The binder covers a patch on a response regulatory domain-containing protein from Actinomycetota, where two tryptophans project from a helix beside a pair of aspartates and a neighbouring loop. All structures here are computed, and every verdict on binding comes from evaluating the predicted interface, not from measurement.

Target sequence: MSTPSSPGLRVLVFSHRAQVRESILTAVGRRPAPDLGRVTYVEASTVAEVIGEMDSGEIDLAILDGEAQPTGGMGLCRQLKLEITACPPIVVAVRRKDDRWLATWSQADGVLVHPLDPLAAAETVADVARSARVPTVRG

Starting binder: MSELYERFMRLFRRLKRLLKRNPDDEKVEELVEWAENFLEKLENGLLYPMEIDDILEFFIKAMEKILREN

Modelled complex:
Amino acid sequence: MSTPSSPGLRVLVFSHRAQVRESILTAVGRRPAPDLGRVTYVEASTVAEVIGEMDSGEIDLAILDGEAQPTGGMGLCRQLKLEITACPPIVVAVRRKDDRWLATWSQADGVLVHPLDPLAAAETVADVARSARVPTVRG
Amino acid sequence: MSELYERFMRLFRRLKRLLKRNPDDEKVEELVEWAENFLEKLENGLLYPMEIDDILEFFIKAMEKILREN
Repeated sequence: MSTPSSPGLRVLVFSHRAQVRESILTAVGRRPAPDLGRVTYVEASTVAEVIGEMDSGEIDLAILDGEAQPTGGMGLCRQLKLEITACPPIVVAVRRKDDRWLATWSQADGVLVHPLDPLAAAETVADVARSARVPTVRG
Repeated sequence: MSELYERFMRLFRRLKRLLKRNPDDEKVEELVEWAENFLEKLENGLLYPMEIDDILEFFIKAMEKILREN
């Protein structure tokens, strides 16, 4: 049974650094697109927290800091895509445009490039959320 | 140096020659730029060691595909 009471997206944001998480929250905002509703953010600072939240079935999209420590968000993205059944879409954040290939290697569904432009960040998250919709199979 | 690294380097040199022949090819230019960034990170110890072979295989597959198409 779903625990969220509001319509919209539950978005996991991962970095070991609170400043990085805050910059992502600020750039993406609470309403990245009118058709997606409001975003409820779930922050994680450790890999264990990310795995637990992604395994819960309650996360609609994850944003991972590509330079998180001790395990980077790119390797974590690959791990999640391999290990989580019906893994929600994952966006990775990179420091430079030249680092976009790491998002491709990690099998990420989208990429954010620092410094985060709020319009581009919101658009990327919205596009990923829309294109990653997967019908729920009830069994 | 590993076998994967040596294979990567051989393909990368071929890719750079392809770019010189077709300097306006955006796909080739982009892959060259990605590989150069990867090598810079590798040389400066900025990659997680257990990911290096998987990254080499990623580049090898991408370069082989482009070289077959040209």

In the starting model, binder residues W34, N37, F38, I55 and F59 surround target W101, while E51, D54, I55 and F58 lie against target W105. The binder's N37 also hydrogen-bonds to target D99, W101 and the backbone of D98, its K41 forms a salt bridge with target D99, and its Y48 reaches the target loop. Each mutant is built from the best design so far, initially this one, and compared with it. Substitutions are always in the binder.

The mutant carrying E51Y, D54F and F58W is predicted to bind less strongly than the starting design. Y51 adds contact with target G75, but F54 only grazes target W105, W58 loses target T104, and Y48 loses its hydrogen bond to the target A68 backbone. Together, the larger rings seem to fit this surface less well.

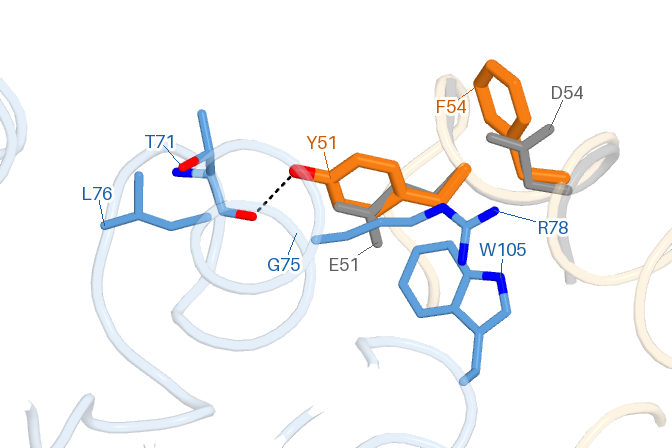
E51Y and D54F near target G75, R78 and W105, with old side chains gray, new ones orange and target residues blue. Dashes in these pictures mark polar contacts in a single prediction; the text goes by what most predictions agree on, which may be fewer bonds.

Adding K41R and L46E should make binding about the same. R41 keeps the salt bridge to target D99 and touches L102, but approaches the target's positively charged R95. E46 makes no lasting contact. Binder E40 gains a salt bridge with target R96 while N37 and Y48 lose backbone hydrogen bonds, so gains and losses may cancel. Neither substitution is kept.

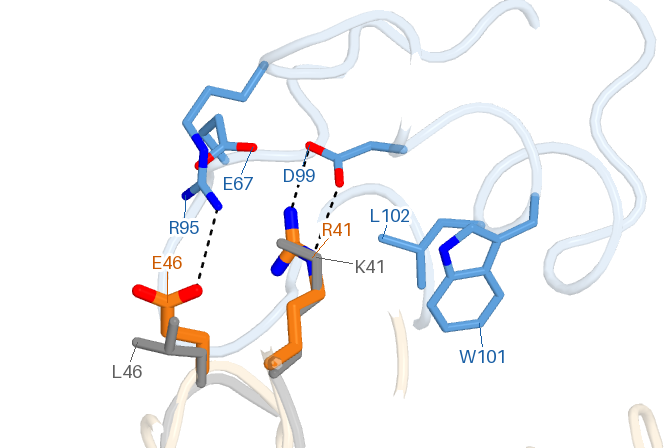
K41R and L46E, with target R95, D99 and L102.

The binder is changed by N37V and F38T, and a large impairment of binding is predicted. The mutant cannot be placed reliably on the target. Valine cannot make the side-chain hydrogen bonds of N37, and threonine offers target W101 far less surface than F38. Both also favor helices poorly.

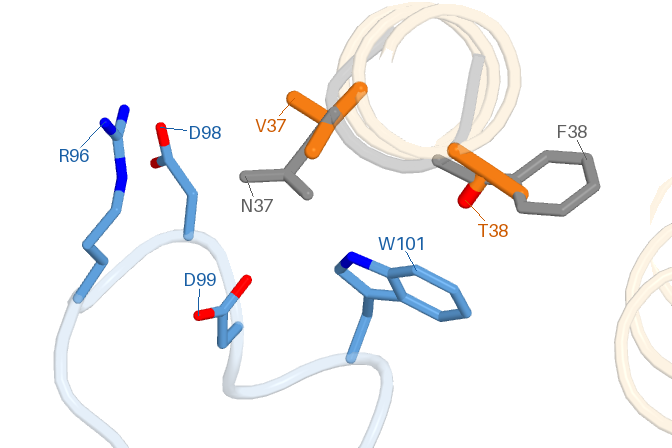
N37V and F38T beside target D98, D99 and W101.

With K41R, E51L and F58M, the mutant is expected to bind far less strongly, and its position is uncertain. K41R was tolerated earlier, which casts suspicion on the other two: L51 removes a charge beside target W105, and M58 removes the ring lying against target T104 and W105.

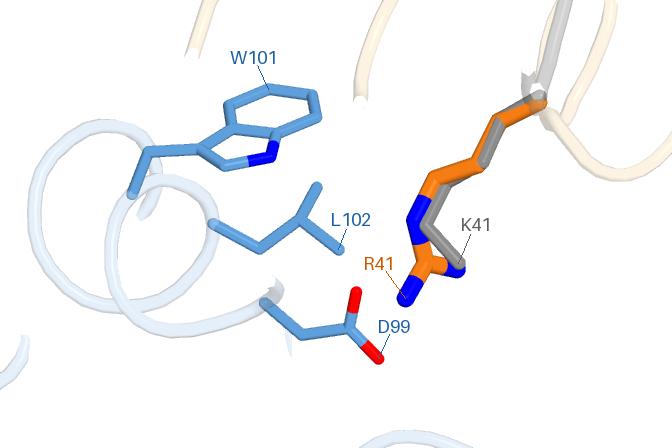
K41R laid onto the earlier design's pose, near target D99, W101 and L102.

Introducing Y48F, E51V and I55A should make binding much weaker. No dependable complex emerges. Alanine probably leaves a gap where I55 bridged target W101 and W105, although the lost Y48 hydroxyl and the shorter side chain at 51 may also matter.

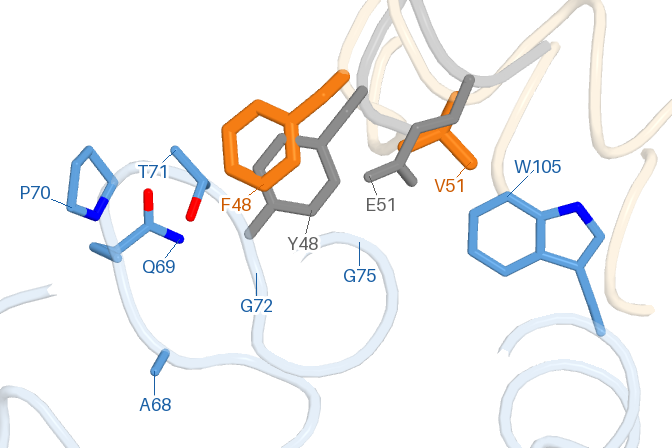
Y48F and E51V, with the target's A68 to G72 loop and W105.

The substitutions K41M, D54P and I55K bring a severe predicted impairment, with no well-defined binding mode. Each carries a plausible cost: methionine cannot form the salt bridge to target D99, proline disrupts the binder's third helix, and lysine puts a charge between the target tryptophans.

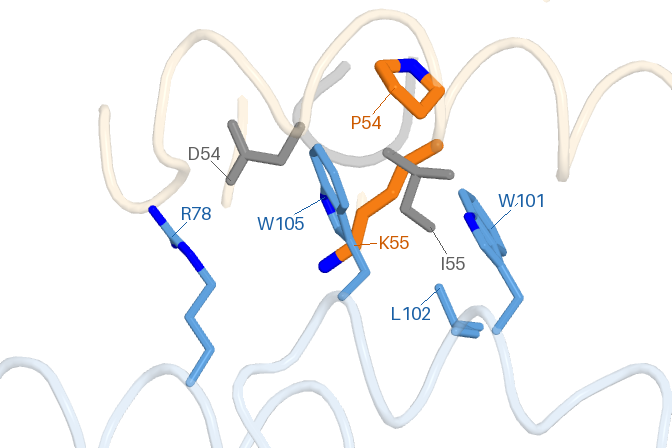
I55K and D54P near target W101 and W105.

The mutant with E51R and F59Y is predicted to bind far less strongly and has no reliable placement. Reversing the charge at 51 may provoke repulsion from nearby target R78, while Y59 brings a hydroxyl to a nonpolar contact with target W101.

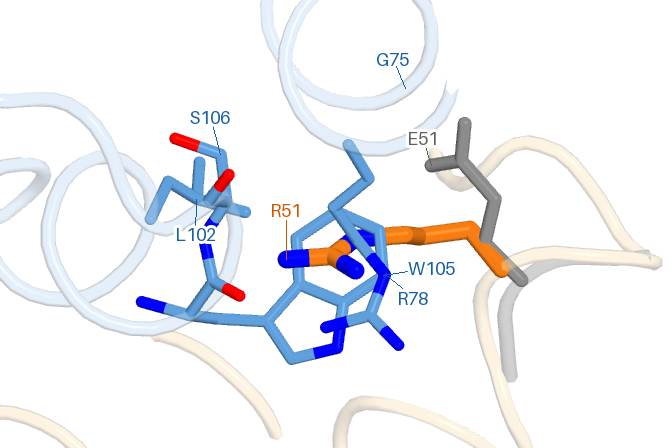
E51R laid onto the earlier design's pose, near target R78 and W105.

Adding W34N, M50Q and I55M should make binding tighter. N34 still touches target W101 but gives up T104, M55 spans both target tryptophans as isoleucine did, and position 50 has no stable contact before or after. Binder F58 now reaches target W101 too, and Y48 shifts its hydrogen bond from the target backbone at A68 to P70. A smaller residue at 34 and a flexible one at 55 may let the helices settle more closely, though no substitution can be credited alone. This mutant becomes the best design so far.

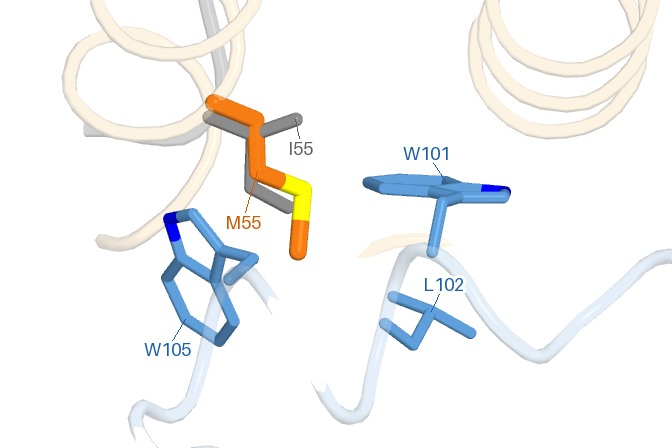
I55M with target W101, L102 and W105.

The binder is next changed by L46E and D54S, and the predicted result is enhanced binding. In the design it is built from, D54 forms a salt bridge with target R78. Serine gives this up, but hydrogen-bonds to target W105 while still resting against it. E46 again makes no lasting contact, so the new bond is an attractive explanation, though not an isolated one. Both substitutions are carried forward into the new best design so far.

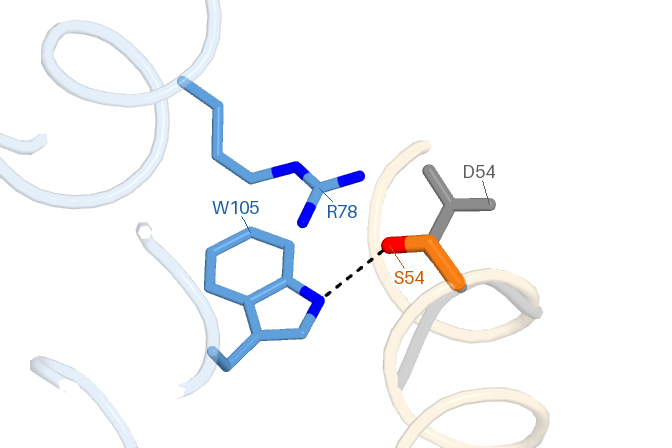
D54S between target R78 and W105.

The mutant bearing E29K and N37S is expected to bind less strongly than the best design so far. Position 29 stays off the interface. S37 keeps the hydrogen bonds to target W101 and the D98 backbone, but loses the bond to D99 and the close packing against W101, probably because it is shorter. A new salt bridge from binder E40 to target R96 apparently does not compensate.

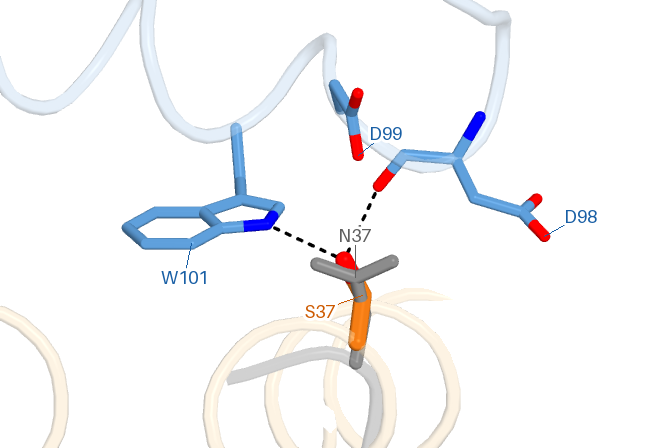
N37S near target D98, D99 and W101.

Pairing E6R with N37S should make binding much weaker. Position 6 has no stable target contact, and S37 suffers the same losses as before, along with its packing against target D98. Two setbacks sharing N37S suggest that asparagine matters, although the contacts do not fully explain why this one is larger.

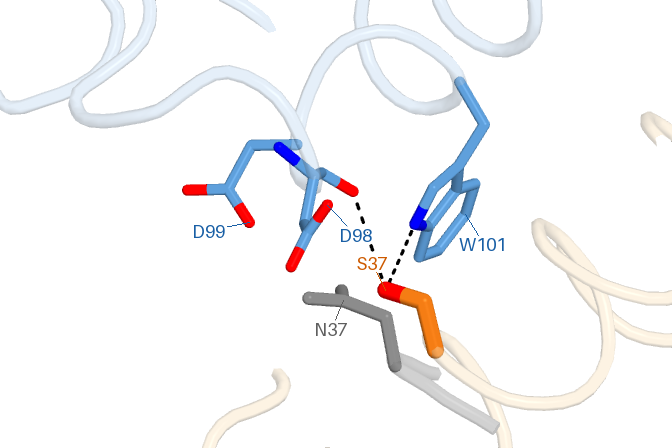
N37S, again with target D98, D99 and W101.

When the binder is changed by K41R and E51F, impaired binding is predicted. R41 retains the salt bridge to target D99, but lies near both target R95 and R96, where lysine was near R96 alone. F51 adds contact with target G75, as tyrosine did, again with no net benefit. Added repulsion or the lost glutamate could be responsible.

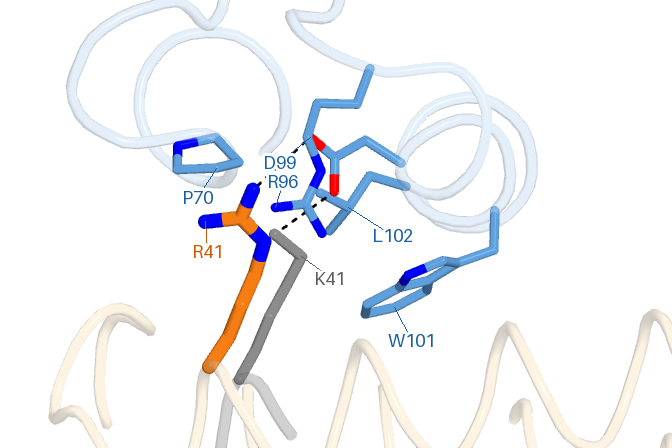
K41R among target R96, D99 and L102.

The M55E and F58E mutant is predicted to bind far less strongly, and its placement is unreliable. Both original side chains cover target W101 and W105. Glutamates would replace that hydrophobic cover with charges that are costly to remove from water.

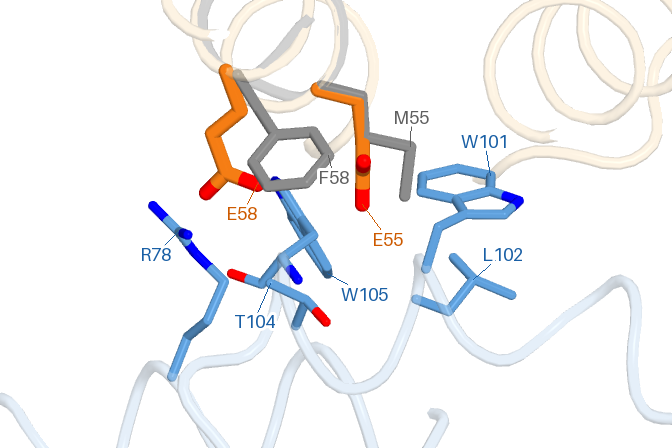
F58E and M55E laid onto the earlier design's pose, near target W101, T104 and W105.

Adding K41Y, F58L and F59Y should weaken binding greatly. The model finds no convincing arrangement. Tyrosine at 41 cannot pair its charge with target D99 as lysine does, being neutral, and the other substitutions alter both phenylalanines touching target W101, so the blame cannot be divided.

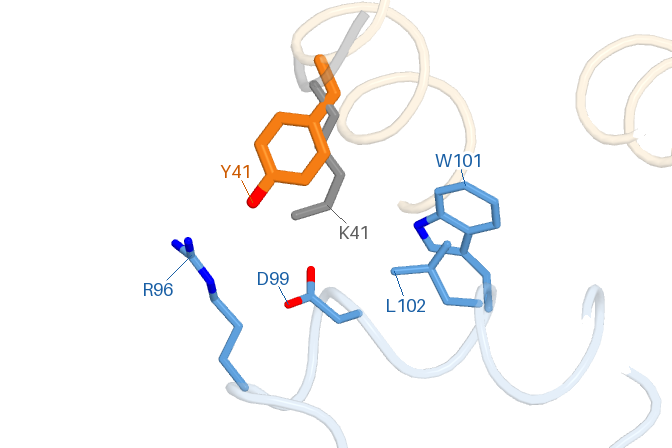
K41Y laid onto the earlier design's pose, near target R96 and D99.

With S54G and M55Q, what follows is a large predicted impairment and an ill-defined complex. Glycine removes the hydroxyl that bonds to target W105 and may loosen the helix. Glutamine is about as long as methionine, but its polar tip is probably a poor match for the target tryptophans.

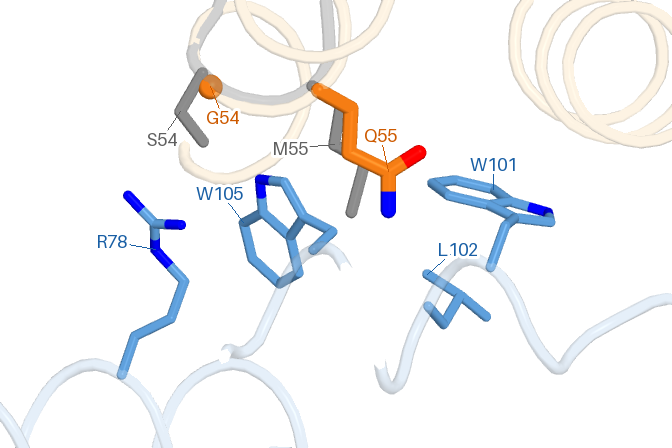
M55Q and S54G laid onto the earlier design's pose, near target W101 and W105.

The mutant combining N34D and M55V is expected to bind far less strongly and cannot be positioned with assurance. D34 places a negative charge by target W101, on a helix that also carries D98 and D99. Valine stays hydrophobic but may be too short to span the two tryptophans.

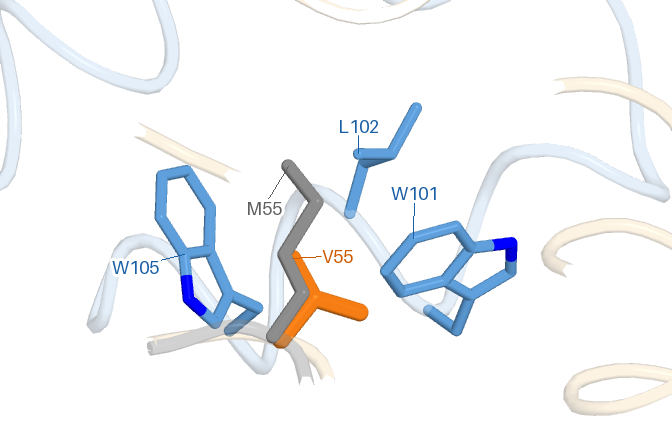
M55V laid onto the earlier design's pose, near target W101, L102 and W105.

Introducing N37F, Y48N and F58W should make binding much weaker. F37 touches target D98 but loses all the asparagine's hydrogen bonds, and N48 leaves target G72 and only brushes P70 and T71. W58 keeps the phenylalanine's partners, and binder S54 gains a hydrogen bond to target R78, so the damage more likely arises at 37 or 48.

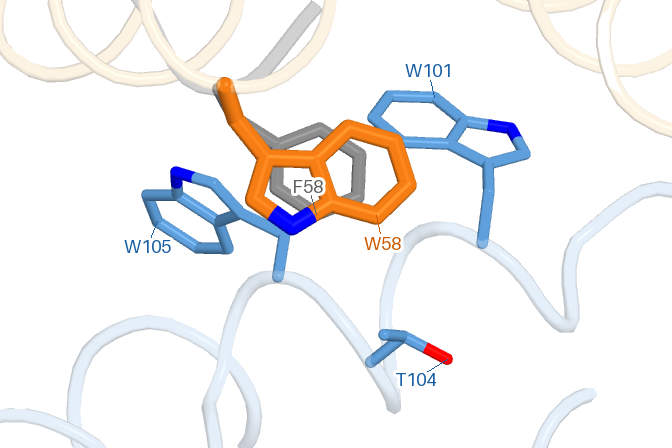
F58W against target W101, T104 and W105.

The binder is changed by Y48V, M55W and F58Y, and binding is predicted to suffer heavily. No trustworthy complex results. Valine may fall short of target G72, while a bulky W55 and the added hydroxyl at 58 could crowd the target tryptophans.

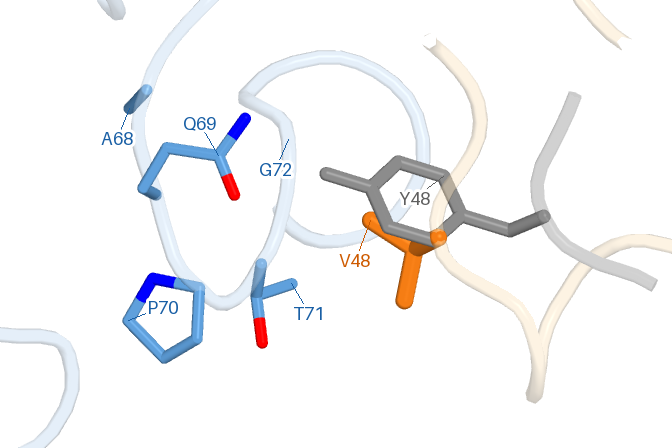
Y48V beside the target's A68 to G72 loop.

The N37Y and F58Q mutant is predicted to bind far less strongly, with its orientation unresolved. Tyrosine is probably too large to reproduce the bonds from N37 to target D98, D99 and W101, and glutamine removes the ring covering target W101, T104 and W105.

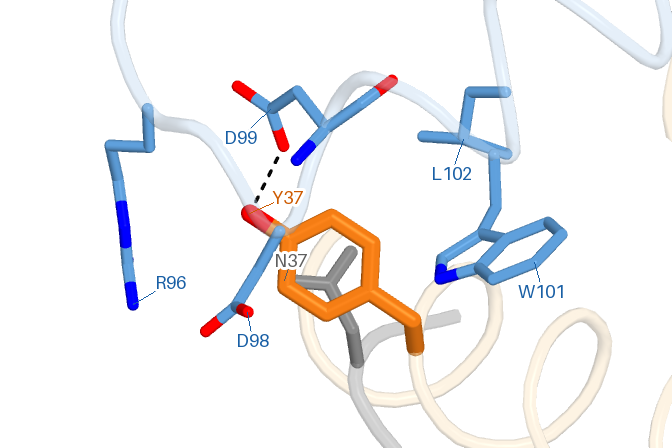
N37Y near target D98, D99 and W101.

The best design overall carries W34N, L46E, M50Q, D54S and I55M. It is predicted to bind far more strongly than the starting design, and its interface is modelled with confidence.

Final binder: MSELYERFMRLFRRLKRLLKRNPDDEKVEELVENAENFLEKLENGELYPQEIDSMLEFFIKAMEKILREN

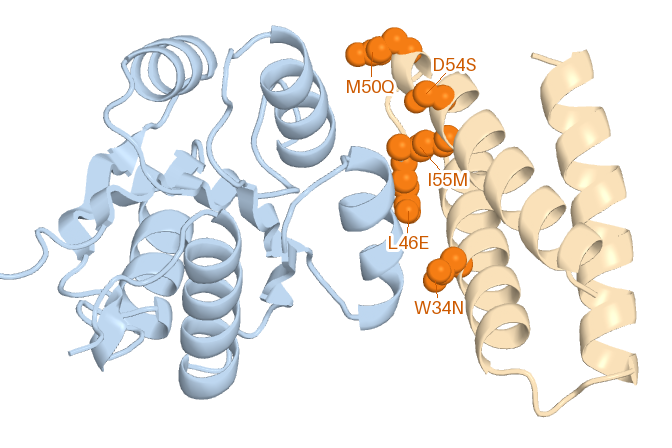
The whole final complex, with the target pale blue, the binder pale orange and side chains that differ from the start as orange spheres.

The predictions favor a binder that encloses target W101 and W105 with hydrophobic side chains of moderate size: methionine at 55, where isoleucine also fits, and phenylalanines at 38, 58 and 59. Around them, they favor asparagine at 37 to hydrogen-bond with target D98, D99 and W101, lysine at 41 to pair with target D99, and tyrosine at 48 against the target loop. Serine at 54 and glutamate at 51 suit the edge of target W105, and asparagine can stand in for tryptophan at 34.

The predictions disfavor charged, polar, short or very bulky residues at 55, polar replacements at 58, and proline or glycine at 54. Every mutant that replaces N37 or E51 fares worse, and arginine at 41 shows no advantage beside the target's own arginines. Because the substitutions come in groups, these preferences are firmer as an overall pattern than as verdicts on single residues.